Archease, here from an Anaerolineae bacterium, offers a binder a mixed surface: a few exposed greasy and aromatic side chains set among many acidic ones, with strand and loop backbone open along one edge. A partner has to cover the greasy spots while answering a good deal of negative charge. The binder was a 79-residue helical minibinder, altered by substitutions tried one after another, each on the best design so far. Everything here, structures and binding effects alike, was computed, and only experiments could confirm it.

Target sequence: MPSLRFEEVEHTADLALKVHGHSLEEIFANAAYGLFSLMADLENLSPNISREVHLEAPDRESLLVDWLNELLYLHEVEEEIYIRFEIETLSSTTLSATVWGINKKSSKVTVKAATFHNLEIKETEDGYLATVVFDV

Starting binder sequence: MSERERELEEAKRRAEEVLRRAKEMDLPELRVEAQALMVALAEFRRPDEEGLKEIKQELEDLYSEINRKVLRRRMAARR

A model of the two together, with the target as the first chain:
């Protein structure tokens, strides 16, 4: 059975995703995939555009929020939907990644921002877990 | 270093980053709020779990608000 990458959770004012991963790199990749799954149907898309992302932040939770907000920025200004996320380097404070996508506008939920609300990347028996709240 | 001391140092780093971003983006209300939280963190004589938790929640709210405003300004600047 494929590993669970993300799931939508109930939230009163906004939308939240519970993100699963066996590593921090997977948390970042799966969070990004979950974000774009909210905004578009990703099945059967073939990426033909790539973008590099390089970020610094004071801790890994801040870095995760900054990562998702950078992708939202690129999505808005380049009019791209990303479907593949390659984390090349990741520390508690730095990230380098390549994302792959296609020129396409969102067709589902409009996401305004990723928030820091109650964000904690937690260790679990099988890896890591994080719940990310989005302003929609 | 104890768990509470690590959490306090983490909160200080986040407050410093919020302050830096508020200054960089010329957001004076957020700068004032971040400065107030930095003062509170510096004067926190014995952080109990509830006091530190409350300050951390305020920092989370500020971080989210500054990121939202920065994101919108960057999008607008792309014209």
């Amino acid at each position: 059975m494929p590993s669970l990458r993300f799931e939508e959770v109930e939230h009163t004012a906004d939308l939240a995703l519970k993100v699963h991963g066996h590593s921090l790199e997977e948390i970042f990749a799966n969070a990004a995939y979950g974000l774009f799954s909210l905004m578009a149907d990703l099945e059967n898309l073939s990426p033909n555009i790539s973008r590099e992302v390089h970020l610094e932040a004071p801790d890994r939770e801040s870095l995760l929020v900054d990562w998702l907000n950078e992708l939202l920025y690129l999505h808005e200004v380049e009019e791209e939907i990303y479907i593949r996320f390659e984390i090349e380097t990741l520390s508690s404070t730095t990230l380098s990644a390549t994302v792959w996508g296609i020129n396409k506008k969102s067709s589902k939920v409009t996401v305004k921002a990723a928030t820091f609300h109650n964000l904690e990347i937690k260790e679990t028996e099988d890896g890591y877990l994080a719940t990310v709240v989005f302003d929609v | 270093m104890s768990e509470r001391e690590r959490e306090l140092e983490e909160a200080k780093r986040r407050a410093e980053e919020v302050l830096r971003r508020a200054k960089e983006m010329d957001l004076p209300e957020l700068r004032v709020e971040a400065q107030a939280l930095m003062v509170a963190l510096a004067e926190f004589r014995r952080p109990d779990e509830e006091g530190l938790k409350e300050i951390k929640q305020e920092l989370e709210d500020l971080y989210s608000e500054i990121n939202r405003k920065v994101l919108r300004r960057r999008m607008a600047a792309r014209r």

In the starting model, the binder's helices 1 and 3 made the contacts. On helix 1, Arg14 paired with the target's Asp59 and Glu61 and lay against its Phe116, Glu17 touched Pro58, and Arg21 paired with Asp66. On helix 3, Glu60, Tyr63 and Ser64 gathered around the target's Phe116 loop, Arg68 paired with Asp135, and Leu71, Arg74, Met75 and Arg78 ran along the target helix that carries Tyr73 and Val77.

The first trial put aspartate in place of the binder's Ser64, a helix 3 residue that touched the target's Thr115 and hydrogen-bonded to the backbone of Phe116. The aspartate variant's grip on the target was predicted to be tighter than before, and the substitution was carried forward. Asp64 kept both contacts and added packing against Phe116. The likely reason is that the slightly larger, charged side chain reached more of the loop without giving up the hydrogen bond.

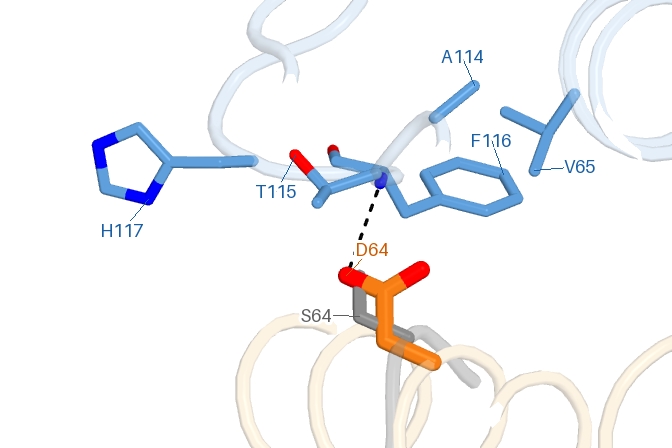
Aspartate in place of the binder's Ser64 (orange, with the old side chain in gray), beside the target's Val65, Ala114, Thr115, Phe116 and His117 in blue. The close-ups each come from a single predicted structure, whose polar contacts are dashed; only those that persist from model to model count as bonds in the text.

The second trial put leucine in place of Glu60, one turn earlier on helix 3, where the glutamate packed against the target's Phe116. Leucine was likely a large setback, by the model's estimate, and the working design stayed as it was. Leu60 still covered Phe116, but on helix 1 Arg14 lost its contacts with Asp59 and Phe116, and Glu17 came off Pro58. Helix 2 made some new contacts, including Arg31 with Asp66. The loss may reflect the missing negative charge, since the greasy contact itself survived.

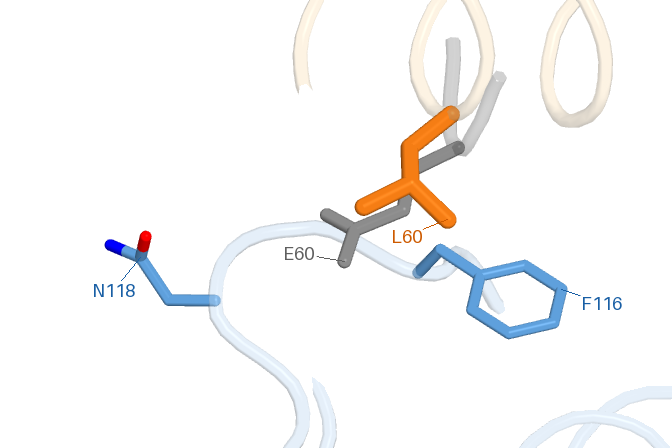
Leucine in place of the binder's Glu60, with the target's Phe116 and Asn118.

The third trial returned to position 64, with glutamate in place of the new Asp64, which was touching Thr115 and Phe116 and hydrogen-bonding to the latter's backbone. With glutamate in the sequence, affinity was expected to be far lower, so Asp64 was kept. Glu64 touched only Thr115; both the packing on Phe116 and the hydrogen bond were gone. The charge was the same, so the extra length of glutamate is the probable culprit.

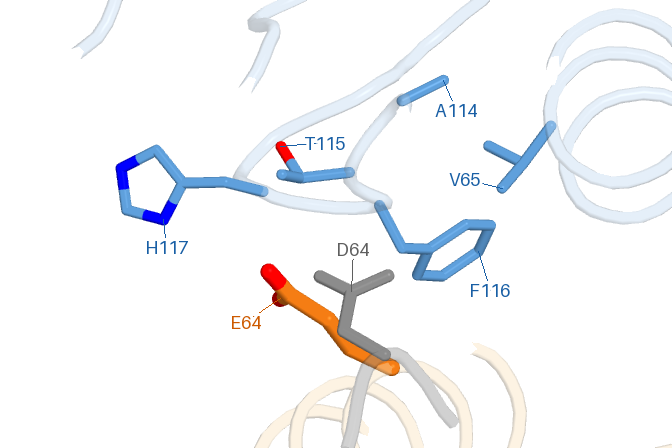
Glutamate in place of the binder's Asp64, with the target's Val65, Ala114, Thr115, Phe116 and His117.

The fourth trial made two substitutions: tryptophan in place of Arg13 on helix 1, which hydrogen-bonded to the backbone of the target's Pro58, and phenylalanine in place of Arg78 near the end of helix 3, which packed on Tyr73 and Val77 and paired with Glu78. The double variant's grip on the target was predicted to be much looser than before, and neither change was kept. Trp13 packed on Pro58, while Phe78 held only Val77. Two positive charges had been removed beside an acidic surface, which may have contributed, but the pair cannot show which change mattered more.

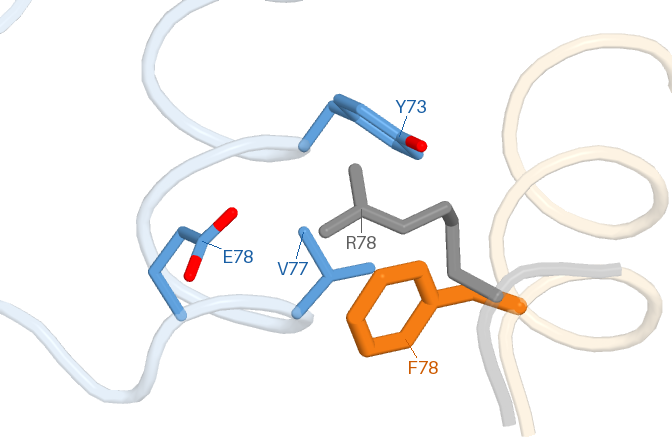
Phenylalanine in place of the binder's Arg78, with the target's Tyr73, Val77 and Glu78.

The fifth trial put tryptophan in place of Tyr63 on helix 3. The tyrosine packed on the target's Ser62, Asp66 and Phe116 and hydrogen-bonded to Asp66. Tryptophan was likely a setback, according to the prediction, and Tyr63 remained. Trp63 touched Phe116 alone, and Arg14 lost its salt bridge with Asp59. The bulkier ring seems to have kept the aromatic contact at the cost of the polar one.

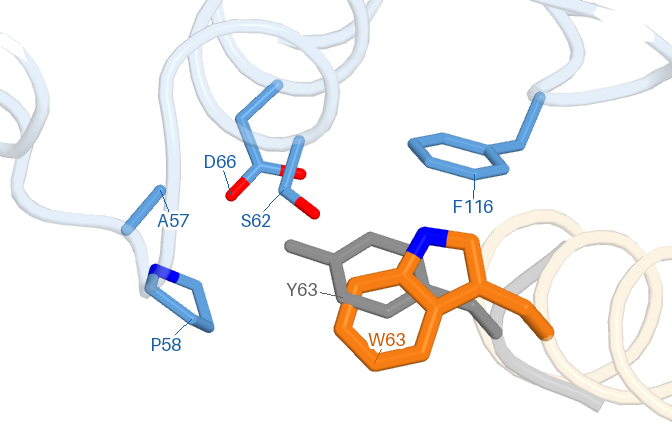
Tryptophan in place of the binder's Tyr63, with the target's Ala57, Pro58, Ser62, Asp66 and Phe116.

The sixth trial put histidine in place of Arg21, the helix 1 residue that formed a salt bridge with the target's Asp66. Once histidine was in the sequence, affinity was expected to be lower, and the working design kept its arginine. His21 made no lasting contact with the target, although Arg14 picked up a hydrogen bond to Ser62. Histidine is shorter and mostly uncharged at neutral pH, which probably left Asp66 poorly answered.

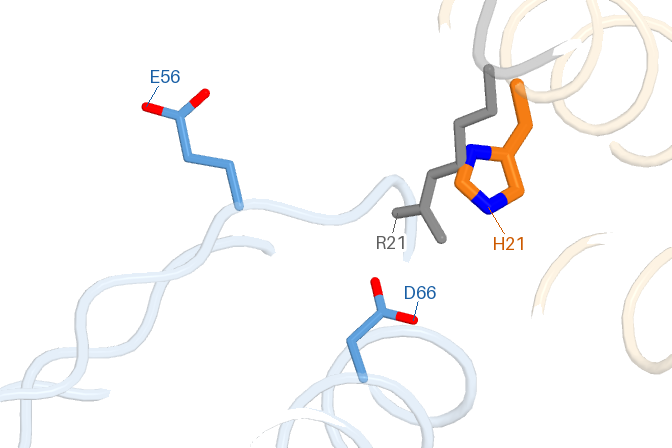
Histidine in place of the binder's Arg21, with the target's Glu56 and Asp66.

The seventh trial went back to position 60 with aspartate in place of Glu60, which lay against the target's Phe116. The aspartate variant's grip on the target was predicted to be no tighter or looser than before, and Glu60 stayed in the working design. Asp60 kept the contact with Phe116. Set beside the leucine result, this suggests that an acidic side chain matters here more than its exact length.

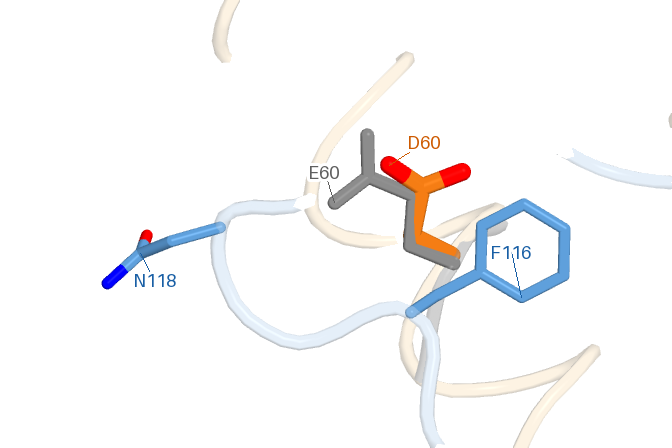
Aspartate in place of the binder's Glu60, with the target's Phe116 and Asn118.

The eighth trial paired alanine in place of Glu17, a helix 1 residue touching the target's Pro58, with histidine in place of Arg78, which packed on Tyr73 and Val77 and paired with Glu78. Together they were likely a setback, as modelled, and neither was adopted. Ala17 still touched Pro58; His78 kept Val77 but lost Tyr73 and the salt bridge. The weaker charge at position 78 could be to blame, but so could the change at 17.

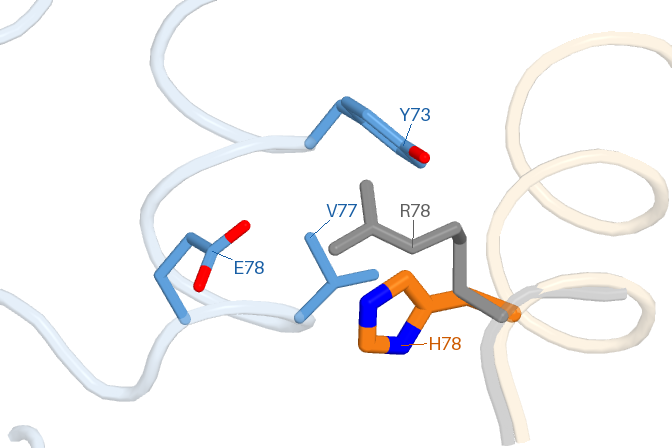
Histidine in place of the binder's Arg78, with the target's Tyr73, Val77 and Glu78.

The ninth trial made only the first of those changes, alanine in place of Glu17, again at the contact with the target's Pro58. With alanine alone in the sequence, affinity was still expected to be lower, and Glu17 was retained. The contact with Pro58 persisted, so the listed contacts do not explain the drop. They do show that the earlier pair's loss need not have come from position 78.

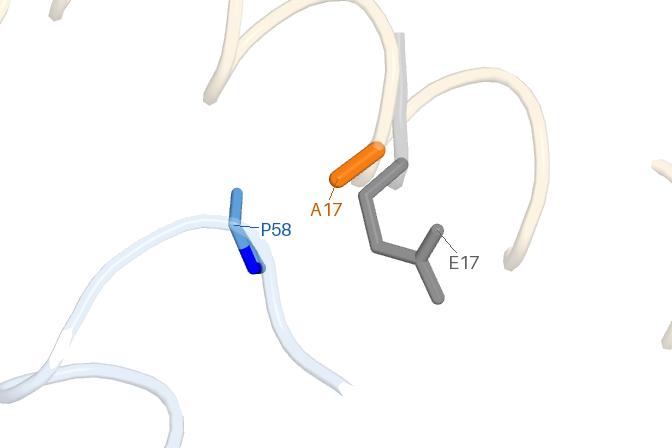
Alanine in place of the binder's Glu17, with the target's Pro58.

The tenth trial put isoleucine in place of Arg14 on helix 1, where the arginine paired with the target's Asp59 and packed on both Asp59 and Phe116. The isoleucine variant's grip on the target was predicted to be looser than before, so the arginine stayed. Ile14 made only glancing contact with Pro58, Asp59, Ser62 and Phe116. An uncharged side chain could not replace the salt bridge, a plausible source of the loss.

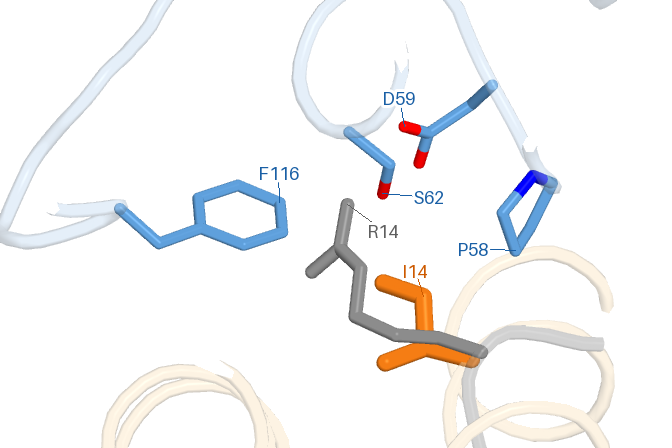
Isoleucine in place of the binder's Arg14, with the target's Pro58, Asp59, Ser62 and Phe116.

The eleventh trial tested the same position with histidine in place of Arg14, so the same contacts with the target's Asp59 and Phe116 were at stake. Histidine was likely a setback too, on the computed ranking, and the working design was unchanged. His14 held on to Phe116 but not Asp59, and Tyr63 came away from Ser62. As with isoleucine, the missing salt bridge is the likeliest reason.

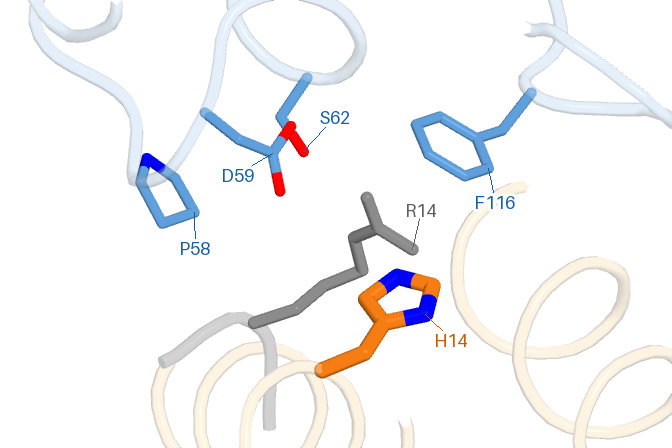
Histidine in place of the binder's Arg14, with the target's Pro58, Asp59, Ser62 and Phe116.

The twelfth trial put aspartate in place of Glu17, the residue resting on the target's Pro58. Once aspartate was in the sequence, affinity was expected to be essentially unchanged, and the glutamate was kept. Asp17 touched Pro58 as before, and Leu71 gained a contact with Ala113. Aspartate preserves the negative charge that alanine removed, which may be why it was tolerated, although no contact shows what that charge does.

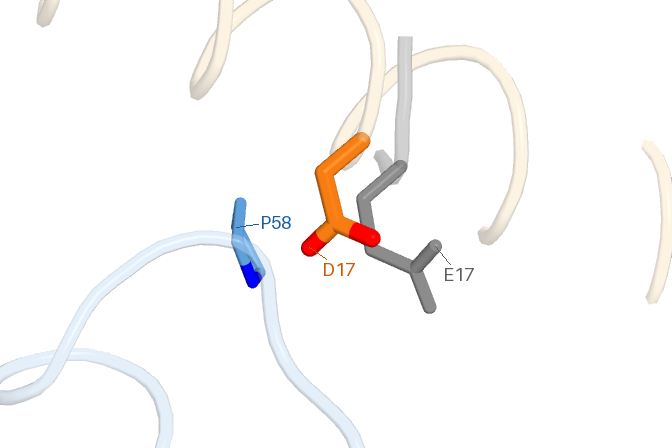
Aspartate in place of the binder's Glu17, with the target's Pro58.

The thirteenth trial combined lysine in place of Arg21, which paired with the target's Asp66, and phenylalanine in place of Leu71, which packed on Tyr73 from helix 3. The double variant's grip on the target was predicted to be about as tight as before, and neither change was carried forward. Phe71 covered Leu72, Tyr73 and Glu76, while Lys21 found no lasting partner. The binder also shifted: Arg14 and Glu17 lost their contacts, while on helix 2 Met38 met Pro58 and Arg45 paired with Asp59. Gains and losses may have cancelled, but the pair cannot assign them.

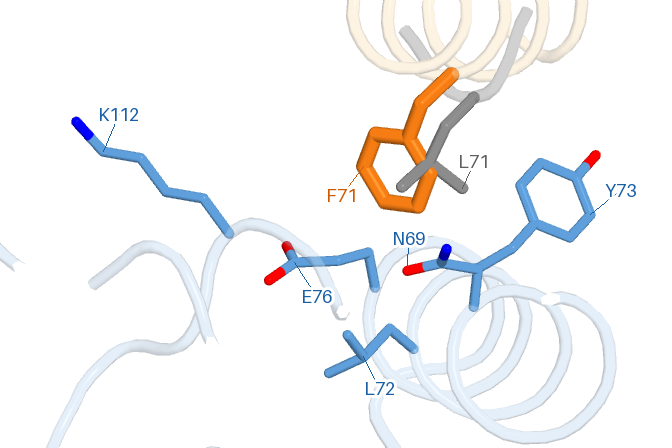
Phenylalanine in place of the binder's Leu71, with the target's Asn69, Leu72, Tyr73, Glu76 and Lys112.

The fourteenth trial put tyrosine in place of Arg78, which packed on the target's Tyr73 and Val77 and paired with Glu78. Tyrosine was likely a wash, as far as the model could tell, and the arginine stayed. Tyr78 kept Val77 and hydrogen-bonded to Glu78, though it lost Tyr73. Its polar hydroxyl may have made up for the missing charge.

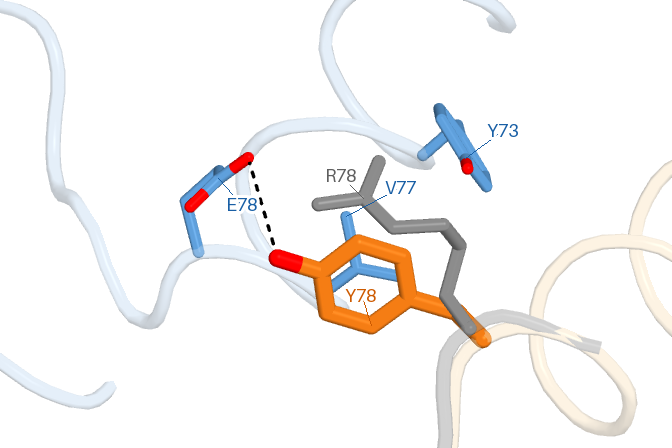
Tyrosine in place of the binder's Arg78, with the target's Tyr73, Val77 and Glu78.

The fifteenth trial paired phenylalanine in place of Arg13, which hydrogen-bonded to the backbone of the target's Pro58, with asparagine in place of Met75, which packed on Tyr73, Glu76 and Val77. With both in the sequence, affinity was expected to be far lower, and both were dropped. The model could not settle on a reliable placement of the binder, so no new contacts can be read. Swapping greasy methionine for polar asparagine may have hurt, but the two effects remain tangled.

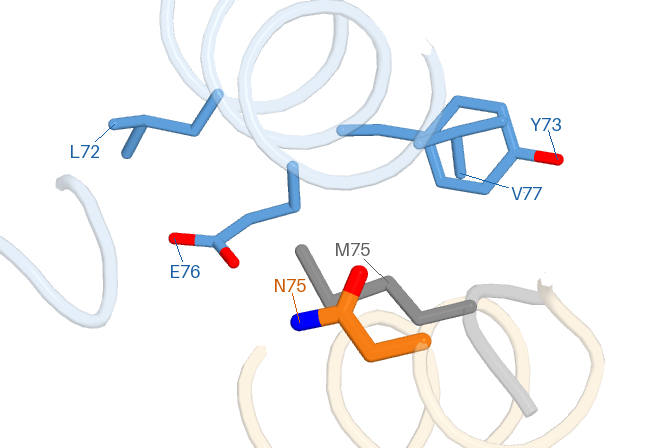
Asparagine in place of the binder's Met75, with the target's Leu72, Tyr73, Glu76 and Val77.

The sixteenth trial put glutamate in place of both Arg14, which paired with the target's Asp59 and packed on Phe116, and Arg78, which paired with Glu78 and packed on Tyr73 and Val77. The double variant's grip on the target was predicted to be much looser than before, and both arginines were kept. Glu14 sat near Asp59, like charge facing like, while Glu78 kept its packing but not its salt bridge. Reversing two charges against an acidic surface is a probable cause, with the shares unknown.

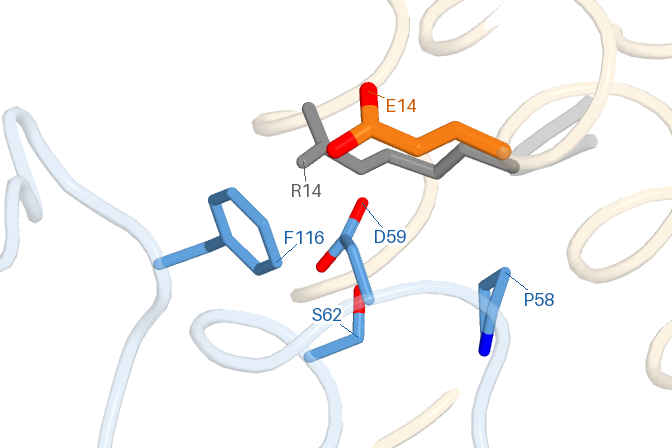
Glutamate in place of the binder's Arg14, with the target's Pro58, Asp59, Ser62 and Phe116.

The seventeenth trial joined glutamine in place of Met38, a helix 2 residue without a lasting target contact, to phenylalanine in place of Leu71, which packed on the target's Tyr73. The combination was likely an improvement, by prediction, and both substitutions entered the working design. Gln38 packed on Pro58 and Ser62 and hydrogen-bonded to Asp66; Phe71 covered Leu72 and Tyr73. The binder shifted again, trading the contacts of Arg14 and Glu17 for helix 2 contacts from Val39, Leu41 and Ala42. Polar glutamine suits Asp66, and a larger aromatic suits Tyr73, but the gain belongs to the pair.

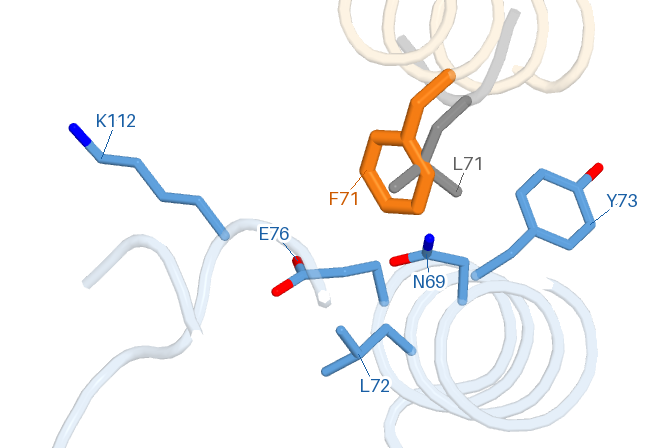
Phenylalanine in place of the binder's Leu71, with the target's Asn69, Leu72, Tyr73, Glu76 and Lys112.

That was the final working design and the best overall, predicted to bind far more tightly than the start. It carries Gln38, Asp64 and Phe71, and its modelled interface is confident.

Final binder sequence: MSERERELEEAKRRAEEVLRRAKEMDLPELRVEAQALQVALAEFRRPDEEGLKEIKQELEDLYDEINRKVFRRRMAARR

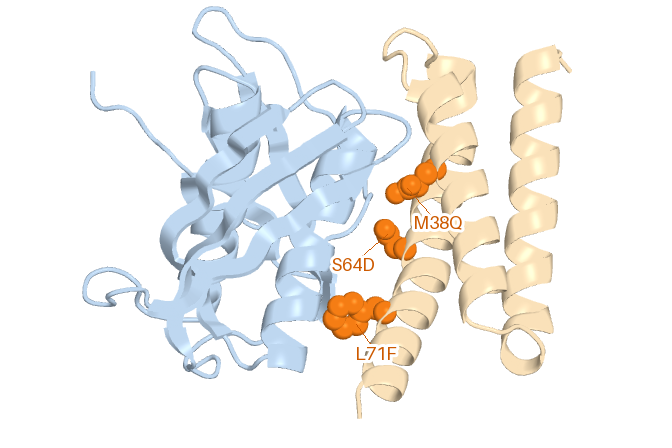
The whole final complex, with the target in pale blue, the binder in pale orange, and the changed side chains at positions 38, 64 and 71 as orange spheres.

For this target, the predictions favor a binder that meets the Phe116 loop with short acids and the acidic surface with bases and polar groups. Binder position 64 gave the clearest lesson: aspartate outranked both serine and the longer glutamate. Position 60 favored an acid of either length over leucine, and position 63 favored tyrosine over tryptophan.

Along the target's Tyr73 and Val77, the final model relies on Phe71, Arg74, Met75 and Arg78. Phenylalanine at 71 looks promising, but it was never tried alone: it came out level with lysine at 21 and better with glutamine at 38. Position 78 tolerated tyrosine; the phenylalanine, histidine and glutamate variants all fell, but always alongside another change. Asparagine at 75 and the aromatics at 13 carry the same doubt.

The acids at Asp59, Glu61 and Asp66 need an answer, though the helix that gives it can change. In the earlier placement, Arg14 and Arg21 did this work, and replacing either with histidine was predicted to hurt. In the final one, Arg45 pairs with Asp59 and Glu61, and Gln38 reaches Asp66, so the helix 1 results may not carry over. That caution covers position 17 too, where an acid was favored over alanine for reasons the contacts leave open. Arg68 and Arg74, which pair with Asp135 and Glu70, were never varied, but look worth keeping. What the predictions most advise against is removing or reversing positive charge beside the target's acids, lengthening the acid at 64, and giving up the acid at 60 for a greasy side chain.